# Editing an antibody Fv against dephospho-CoA kinase

The target was dephospho-CoA kinase from Streptomyces avermitilis.

Target sequence: MLKVGLTGGIGAGKSEVSRLLVEHGAVLIDADRIAREVVAPGTPGLAAVVEAFGTDVLAPDGSLDRPKLGSIVFADPDKLAVLNAIVHPLVGARSRELETAAAADAVVIHDVPLLAENGLAPLYDLVVVVDASPETQLDRLVRLRGMTEQDARARMAAQATREKRLAIADIVMDNDVPLEELERRVGDVWADLVHRAHQPGESQE

Starting heavy (HC) and light (LC) variable domains, each numbered sequentially: VH: EVKLHQSGAELVNPGASVKISCKAPGYSLRHHIMEWVKQRPGHGLEWIGEILILSGDTNYNEKFKDKATFTADTSSNTAYMQLSSLTSDDSAVYYCAKKRKFYWGQGTTVTVSS VL: DIELTQSPSSMYASLGERVTITCKASQDIEYFLNWFQQKPGKSPKTLIYHLVNLKDGVPSRFSGSGSGQDYSLIISSLEFEDMGIYYCLQTYNTPLTFGGGTKLELK

The two are predicted to dock like this:
């Protein structure tokens, strides 16, 4: 089994690459949904976050106030490290449960929008980064999503830079191309992933 | 395991050019980023720049922008660095390395005679 | 450009000793720090990538730690084959930059 982290900047086309990989036979696990699940009300994860950060990070209904916690850890690297030390093991454990239901030679894709931002690369055997130029990202956000240029630039600036995403990439999935060429490139990457999934000792290389 | 193989040592005159190759027999480089690094005795390691193999997009350290030119040939699974207008300061060992986890080539020694 | 300052520039240590090599960055580089070992006449060998990740085949006596601007490579119990020069490298921003190196010699 090969455990793959899939990420990319807003407007880079990560959902298209994910769809194409699933069409080839990948098992998809939505890491953003899992991260929310492990700190949902009544979980040991939420209890651990409250122990570390106090009840001030809770919304009135007892759920995690994610924007408030985000503001706290954004300003303080030591607190971000504490949060990651709680969340990373829980995400890993839940992902492992889902993975045990997969075939021994499966390519398991974890869709992780904030993989670079949250330092999650160590959880995966390989990281695939869907990459597009900032110009292409901006065009897609404005033209396809109807954002103003100002809003699109602000959302791009709130994410990890392209340089940070490329720094964690084992494989760069270039999506500055038409869909037909993307399909060919995803096919090439798929063949590589399948090969690595049959060679567990080599999946780290 | 990724194994990068670089072309052999070069002894050249000042003002000449050299082209160093870097390939990975049995491993496709096309969806990867190649780093190029210089090492002079007593000067440590310097990053020259990088190339996205498939697209050919390059990013050069400003210090080497007029010295180094990166190319790649995906059909031969080979990355190249050309060094131009060589001087004694260019005498060094040059490495290619695959980005992330940094799988290093064996190095290519360039000696510029004075 | 991000400057990395390694300390010490050279050191002597005894077999079995715990060794710590530090790398200080001129700005916050998060987890984007890597450690390499180089032996005379050889290419660099990656020990640790992205702060804490031990590369396959590297002995577990090596570990990395740090955050923000302050990073360390730790050898829990020095062995003879650990002699060489150690470099840090940041991959946070281009240009990528190396530390000046730390030469580790047997006492």
């Amino acid at each position: 089994m090969l455990k793959v982290g899939l990420t990319g900047g807003i407007g880079a086309g990560k959902s298209e690459v994910s769809r194409l990989l699933v069409e080839h036979g990948a098992v998809l696990i939505d890491a953003d949904r899992i991260a929310r699940e492990v700190v949902a009300p009544g979980t040991p994860g939420l209890a651990a976050v409250v122990e570390a950060f106090g009840t001030d990070v809770l919304a009135p209904d007892g759920s995690l106030d994610r924007p408030k916690l985000g503001s706290i850890v954004f300003a303080d690297p030591d607190k971000l490290a504490v949060l990651n030390a709680i969340v990373h093991p829980l995400v890993g454990a839940r992902s492992r449960e889902l993975e045990t239901a997969a075939a021994a030679d499966a390519v398991v894709i974890h869709d992780v929008p904030l993989l670079a931002e949250n330092g999650l690369a160590p959880l995966y055997d390989l990281v695939v980064v869907v990459d597009a130029s900032p110009e292409t990202q901006l065009d897609r956000l404005v033209r396809l999503r109807g954002m103003t240029e100002q809003d699109a630039r602000a959302r791009m600036a709130a994410q990890a830079t392209r340089e940070k995403r490329l720094a964690i990439a084992d494989i760069v999935m270039d999506n500055d191309v038409p869909l037909e060429e993307l399909e060919r490139r995803v096919g090439d990457v798929w063949a590589d992933l399948v090969h690595r999934a049959h060679q567990p000792g080599e999946s780290q290389e | 395991e990724v194994k990068l193989h670089q072309s052999g040592a070069e002894l050249v005159n000042p003002g000449a050019s050299v082209k160093i190759s870097c390939k990975a027999p049995g491993y496709s480089l096309r969806h990867h980023i190649m780093e190029w690094v210089k090492q002079r005795p007593g000067h440590g390691l310097e990053w020259i720049g990088e190339i996205l193999i498939l697209s050919g997009d390059t990013n050069y350290n400003e210090k080497f922008k007029d010295k180094a030119t990166f190319t790649a040939d995906t059909s031969s699974n080979t990355a190249y660095m050309q060094l131009s207008s060589l001087t004694s300061d260019d005498s060094a060992v040059y490495y290619c390395a695959k980005k992330r986890k940094f799988y290093w080539g064996q190095g290519t020694t360039v000696t510029v005679s004075s | 450009d991000i400057e990395l300052t390694q300390s010490p520039s050279s050191m002597y240590a005894s077999l079995g000793e715990r060794v710590t090599i530090t790398c200080k960055a001129s700005q916050d580089i998060e987890y984007f720090l890597n450690w390499f070992q180089q032996k005379p006449g050889k290419s660099p060998k990656t020990l640790i990538y992205h702060l804490v990740n031990l590369k396959d085949g590297v002995p577990s006596r090596f570990s990395g730690s740090g955050s923000g601007q302050d990073y360390s490579l730790i050898i829990s119990s020095l062995e003879f084959e650990d002699m060489g020069i150690y470099y840090c490298l940041q991959t946070y921003n281009t240009p990528l930059t190396f530390g000046g190196g730390t030469k580790l010699e047997l006492k």

All structures and effects on binding were inferred from computational predictions, not measured.

## Design 1: LC Y31F

The predicted consequence of LC Y31F was greatly weakened binding. In CDR-L1, LC Tyr31 had hydrogen-bonded to the backbone of target Ala116 and rested against Gly119 and Ile168. Phenylalanine keeps the ring but lacks the hydroxyl, and no reliable complex emerged with it. The starting interface may have depended on that hydrogen bond.

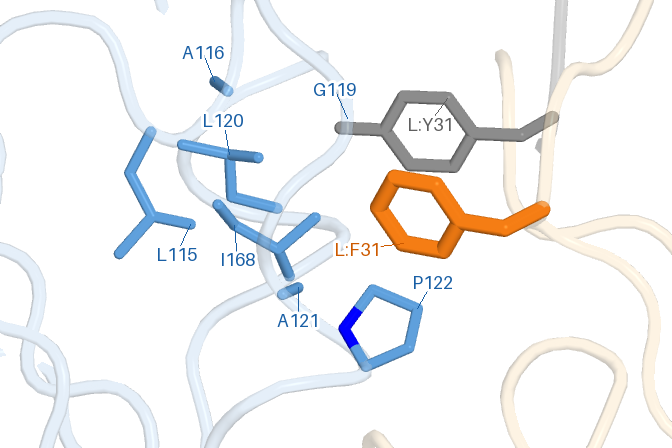
LC Y31F near target Ala116, Gly119 and Ile168, with the old side chain gray, the new one orange and target residues blue. In every panel, a dashed line is a polar contact in that particular model; the discussion ignores those that don't recur across predictions.

## Design 2: LC T94L

LC T94L, placed in the baseline (the best design so far), left predicted binding about where it was. LC Thr94 in CDR-L3 had both touched and hydrogen-bonded to target Glu163. Leucine kept only the packing, suggesting that the bond added little, and the edit was not retained.

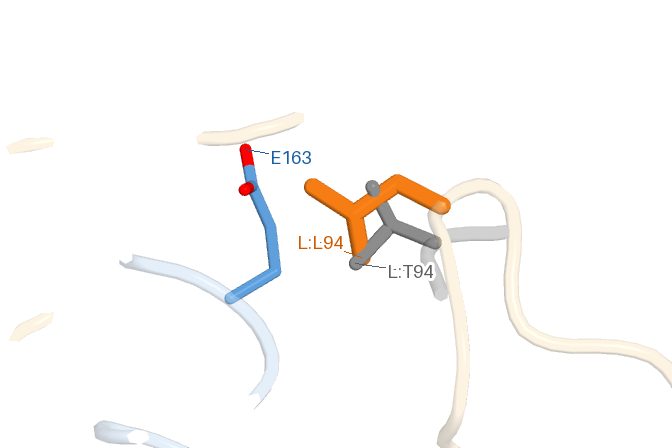
LC T94L beside target Glu163.

## Design 3: HC R30K, HC Y103M, LC E30I and LC Y49F

The binder with HC R30K, HC Y103M, LC E30I and LC Y49F was a far weaker predicted hit than the baseline. HC Arg30 and LC Glu30 had formed salt bridges with target Asp188 and Lys164, respectively. HC Tyr103 had contacted target Gln204 and Glu205, while the framework residue LC Tyr49 had no consistent partner.

Isoleucine cannot form a salt bridge, and lysine offers less hydrogen bonding than arginine. However, with simultaneous edits and no dependable structure, the blame could not be assigned.

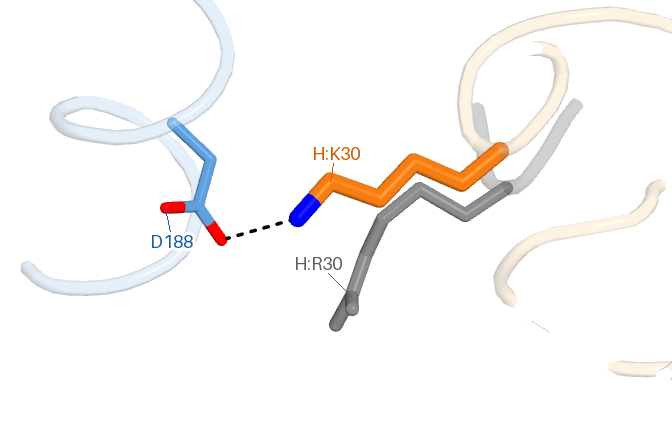
HC R30K beside target Asp188.

## Design 4: HC H32S

Scoring HC H32S suggested better binding. HC His32 in CDR-H1 had hydrogen-bonded to the backbone of target Asp170, whereas the smaller serine made no lasting contact. Its neighbor HC His31, however, gained a further hydrogen bond to the backbone of target Val172. Removing bulk may have let the loop settle against that target strand. This design became the baseline.

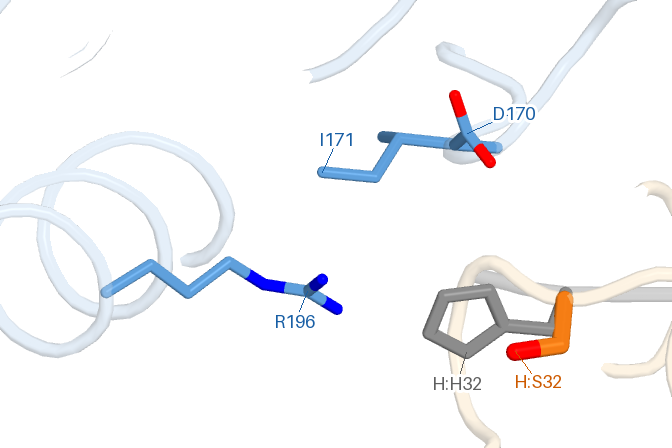
HC H32S near target Asp170, Ile171 and Arg196.

## Design 5: LC Y31F

On the new baseline, the predicted consequence of LC Y31F was weakened binding. This time the phenylalanine was modelled against target Gly119 and Ile168, as the tyrosine had been, but without the bond to the Ala116 backbone. The hydroxyl apparently mattered in this setting too, so the tyrosine stayed.

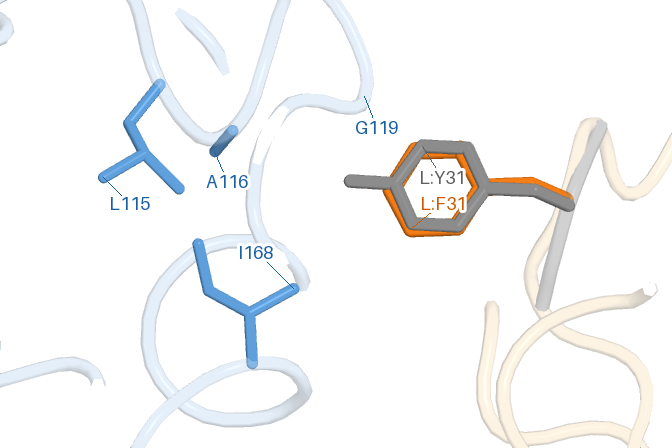
LC Y31F among target Ala116, Gly119 and Ile168.

## Design 6: LC T94L

LC T94L, placed in the baseline carrying HC Ser32, left predicted binding essentially unchanged. The threonine had been bonding to target Glu163 through both backbone and side chain, while leucine merely lay against it. Such bonds may yield little when water can satisfy the same groups. The baseline was kept.

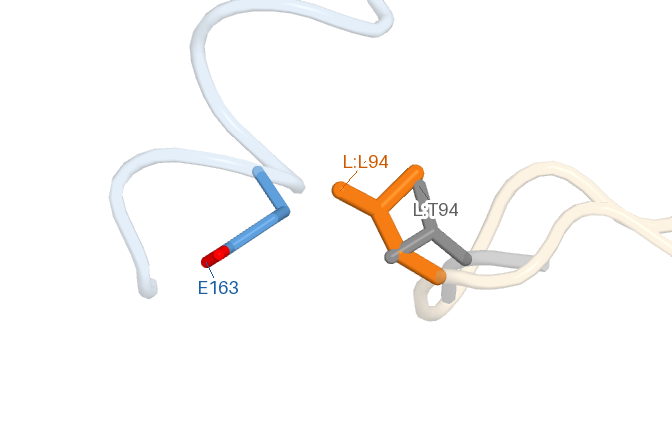
LC T94L next to target Glu163.

## Design 7: HC Y27K, HC L54V, HC D57F and LC D56W

The binder with HC Y27K, HC L54V, HC D57F and LC D56W was a weaker predicted hit than the baseline. HC Tyr27 had packed against and hydrogen-bonded to target Arg196; lysine, which shares arginine's charge, lost both interactions. In CDR-H2, HC Phe57 only grazed target Arg162, where aspartate had formed a salt bridge. HC Val54 preserved the contact with target Arg185, and LC Trp56 lost a marginal one with Ser203.

Elsewhere, some packing was gained, but HC Lys98 came close to the like charge of target Arg196. Poorer pairing with the target's arginines was a plausible cause, though no edit was isolated.

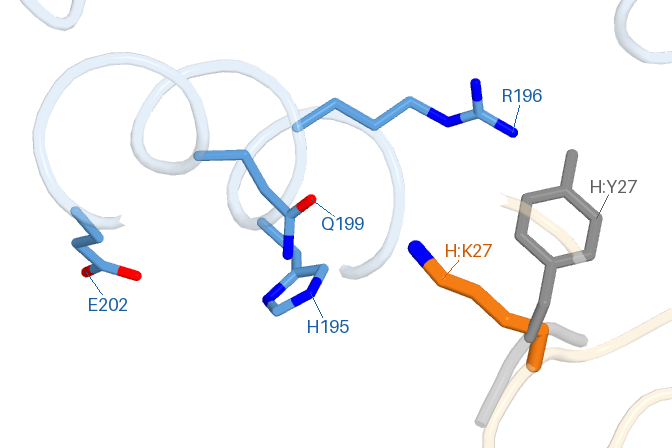
HC Y27K near target His195, Arg196 and Gln199.

## Design 8: LC N53G

Scoring LC N53G pointed to better binding. LC Asn53 in CDR-L2 had pressed against target Pro122, which glycine hardly reached. The gains appeared in CDR-H3. HC Lys98 acquired a hydrogen bond to the backbone of target Asp170, and HC Arg100 exchanged its bond to the Ile168 backbone for bonds to those of Ala121 and Tyr124.

Removing the side chain perhaps made room for the Fv to seat differently. The edit joined HC H32S in the baseline.

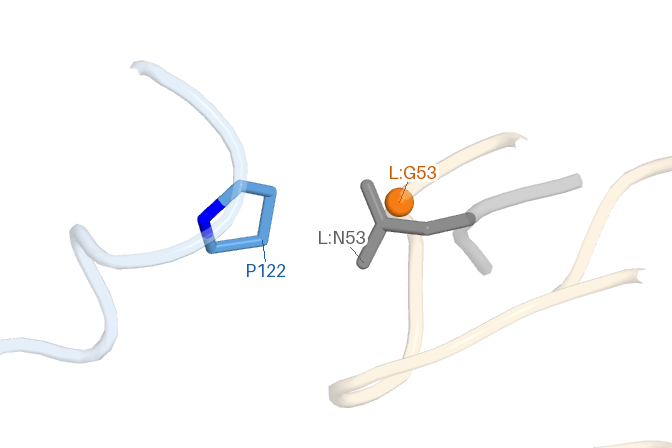
LC N53G beside target Pro122.

## Design 9: HC S28N

The predicted consequence of HC S28N was roughly preserved binding. HC Ser28 in CDR-H1 had no regular partner, and asparagine just brushed target Asp188. HC His31 gained a hydrogen bond to that aspartate but lost one to the target's Val172 backbone. The exchange seemed to cancel out, and the edit was dropped.

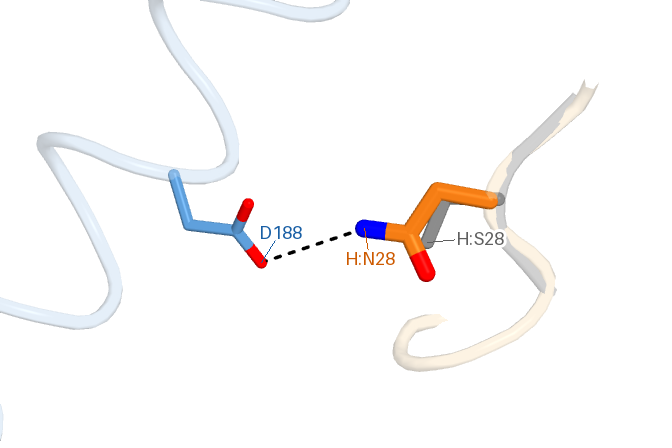
HC S28N near target Asp188.

## Design 10: LC Y31F

LC Y31F, placed in the baseline that now included LC Gly53, left predicted binding about level. The bond to target Ala116 disappeared, and the ring lay against Asn118 and Gly119 instead of Ala116 and Gly119. LC His50 also lost its bond to the target's Ala167 backbone.

The edit was not adopted, but it had cost less with each successive baseline. An interface better supported elsewhere may have had less need of the hydroxyl.

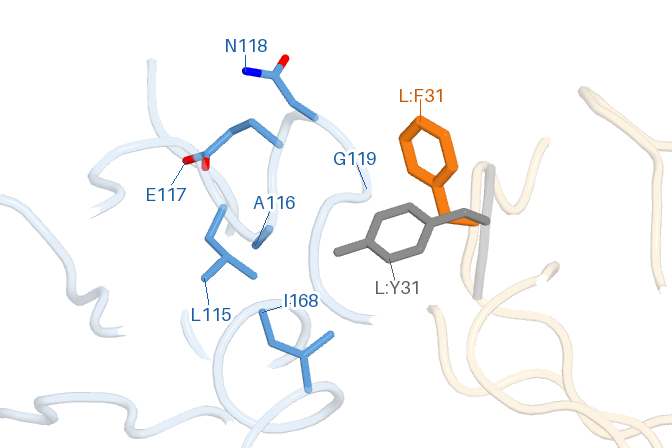
LC Y31F near target Ala116, Asn118 and Gly119.

## Design 11: LC Y92D

The binder with LC Y92D was predicted to be comparable to the baseline, which stayed in place. LC Tyr92 in CDR-L3 had packed against and hydrogen-bonded to target Lys164. Aspartate substituted a salt bridge, and HC Arg100 gained contact with target Ala121. Charge attraction may simply have offset the lost ring packing and the cost of shedding water.

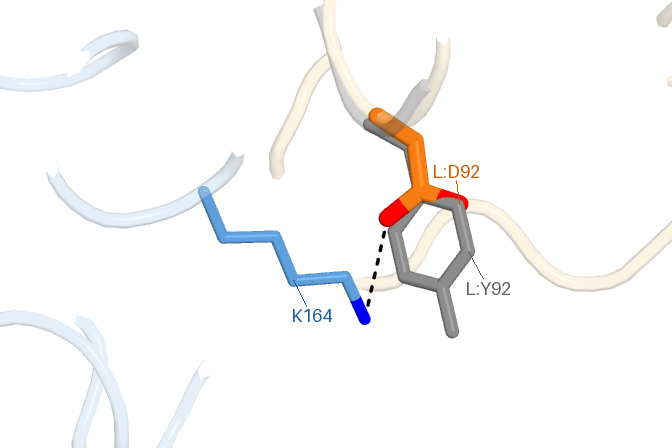
LC Y92D beside target Lys164.

## Design 12: HC L52V, HC L54F, LC G53S and LC Y92L

Scoring HC L52V, HC L54F, LC G53S and LC Y92L together suggested much poorer binding. In CDR-H2, the edits shortened the side chain touching target Leu166 and enlarged the one against Arg185. In the light chain, they restored a side chain near target Pro122 and removed a polar partner of Lys164. No credible binding arrangement was found, so the contacts could not show which change mattered.

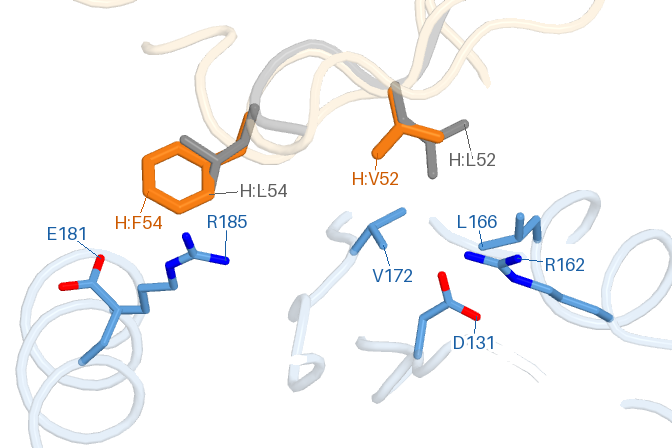
HC L52V and HC L54F near target Leu166, Val172 and Arg185.

## Design 13: HC R100F

The predicted consequence of HC R100F was largely preserved binding. HC Arg100 had formed a salt bridge with target Asp170, bonded to the backbones of Ala121, Tyr124 and Ala169, and packed against Val127 and Ile168 through Asp170. Phenylalanine gave up the polar interactions but still covered target Ile168 through Asp170 and touched Ala121.

The light chain gained packing around target Asn118, Gly119 and Pro122, while HC His31, HC Asp57 and LC Tyr31 lost polar contacts. Nonpolar contact apparently compensated without adding anything, and arginine was retained.

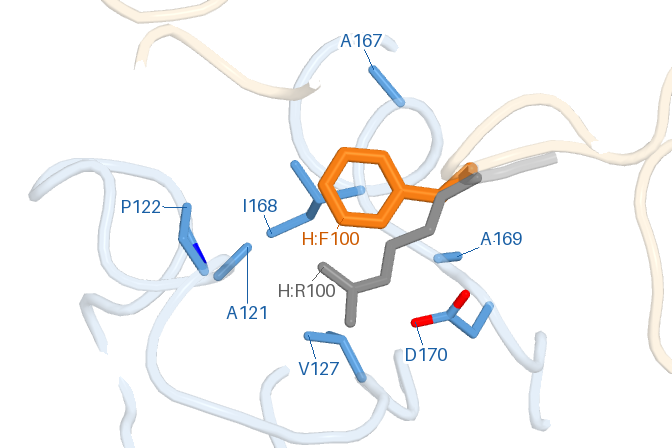
HC R100F among target Ala121, Ile168, Ala169 and Asp170.

## Design 14: HC L54S, HC S55K, LC Y31F and LC Y92N

HC L54S, HC S55K, LC Y31F and LC Y92N, placed together in the baseline, shifted predicted binding favorably. HC Ser55 in CDR-H2 had scarcely reached target Asp174. Lysine extended into salt bridges with Asp131, Asp174 and Asp176, despite the nearby positive charge of Arg162. HC Ser54 gave up leucine's contact with target Arg185, and HC Leu52 gained one with Val172.

LC Phe31 behaved as in design 10, including the lost LC His50 bond, while LC Asn92 only skimmed target Glu163 and Lys164. Matching lysine to an acidic cluster was the likeliest source of the gain, but it was not tested alone. The whole set was carried forward.

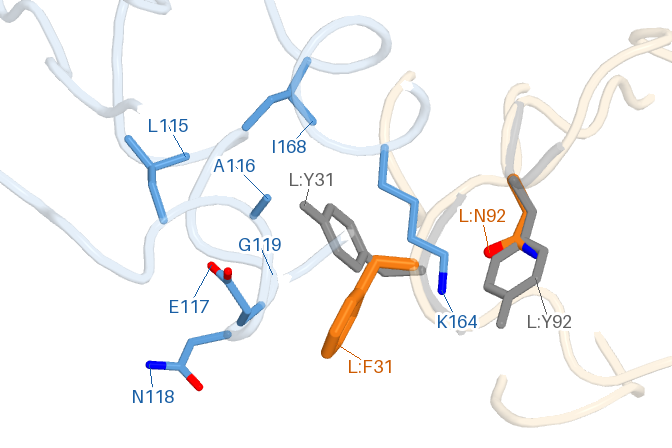
LC Y31F and LC Y92N near target Asn118, Gly119 and Lys164.

## Design 15: HC K98N, HC K99Y, LC Y49W and LC N93R

The binder with HC K98N, HC K99Y, LC Y49W and LC N93R was a weaker predicted hit than the baseline. The aromatic replacements added packing: HC Tyr99 reached target Leu166 as well as Ala167, and LC Trp49 lay against Ala121 and Pro122. LC Arg93, like the asparagine, hardly met target Glu163.

HC Asn98, however, lost lysine's bond to the target's Asp170 backbone. Bonds from HC His31 to target Val172 and from HC Arg100 to Ala169 also disappeared. These losses, or the reduced positive charge on CDR-H3, may have outweighed the extra packing.

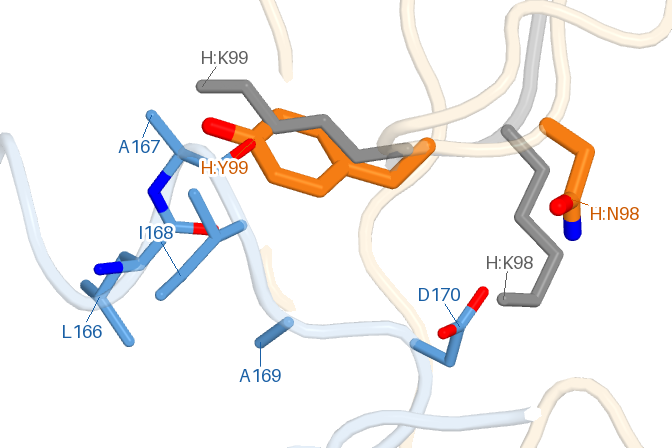
HC K99Y and HC K98N near target Leu166, Ala167 and Asp170.

## Design 16: HC R100D

Scoring HC R100D suggested poorer binding. Aspartate still touched target Ile168 through Asp170, but it lost arginine's backbone bonds and set a negative charge beside Asp170. HC Lys101 took over the salt bridge, and the light chain gained contacts, without restoring the prediction. Since phenylalanine had been tolerated, charge repulsion and smaller size were likelier explanations than lost hydrogen bonds alone. Arginine stayed.

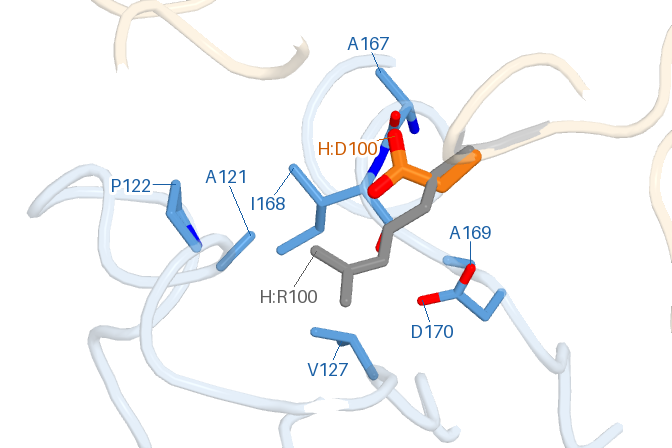
HC R100D near target Ile168, Ala169 and Asp170.

## The best design

Design 14 was the best overall, with a confidently modelled interface and far better predicted binding than the start. It carried HC H32S, L54S and S55K, together with LC Y31F, N53G and Y92N.

Final sequences: VH: EVKLHQSGAELVNPGASVKISCKAPGYSLRHSIMEWVKQRPGHGLEWIGEILISKGDTNYNEKFKDKATFTADTSSNTAYMQLSSLTSDDSAVYYCAKKRKFYWGQGTTVTVSS VL: DIELTQSPSSMYASLGERVTITCKASQDIEFFLNWFQQKPGKSPKTLIYHLVGLKDGVPSRFSGSGSGQDYSLIISSLEFEDMGIYYCLQTNNTPLTFGGGTKLELK

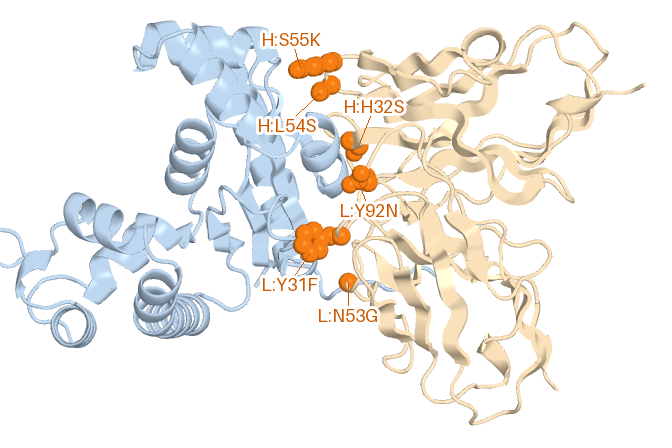
The whole final complex, with the target pale blue, the binder pale orange and the side chains that differ from the start as orange spheres.

## What the predictions favored for this target

The modelled interface centered on target Leu166 through Val172. HC His31 and HC Lys98 bonded to its backbone, while HC Ile33, HC Leu52 and LC Phe32 supplied hydrophobic packing. At HC 100, the predictions favored a large side chain, either arginine or phenylalanine, over an acidic one facing target Asp170.

Around this center, the best design matched charges. HC Lys55 met target Asp131, Asp174 and Asp176; HC Arg30 met Asp188; HC Asp57 met Arg162; and LC Glu30 met Lys164. HC Tyr27 lay against target Arg196. These positions were edited only in groups, so their individual worth remained uncertain.

The clearest single-edit gains favored small residues, serine at HC 32 and glycine at LC 53. HC 28, LC 92 and LC 94 tolerated the single replacements tried, and LC 31 could spare its hydroxyl only after other improvements. Overall, the predictions argued against bulk at HC 32 and LC 53, negative charge at HC 100, and trading established salt bridges for nonpolar side chains without compensating contacts.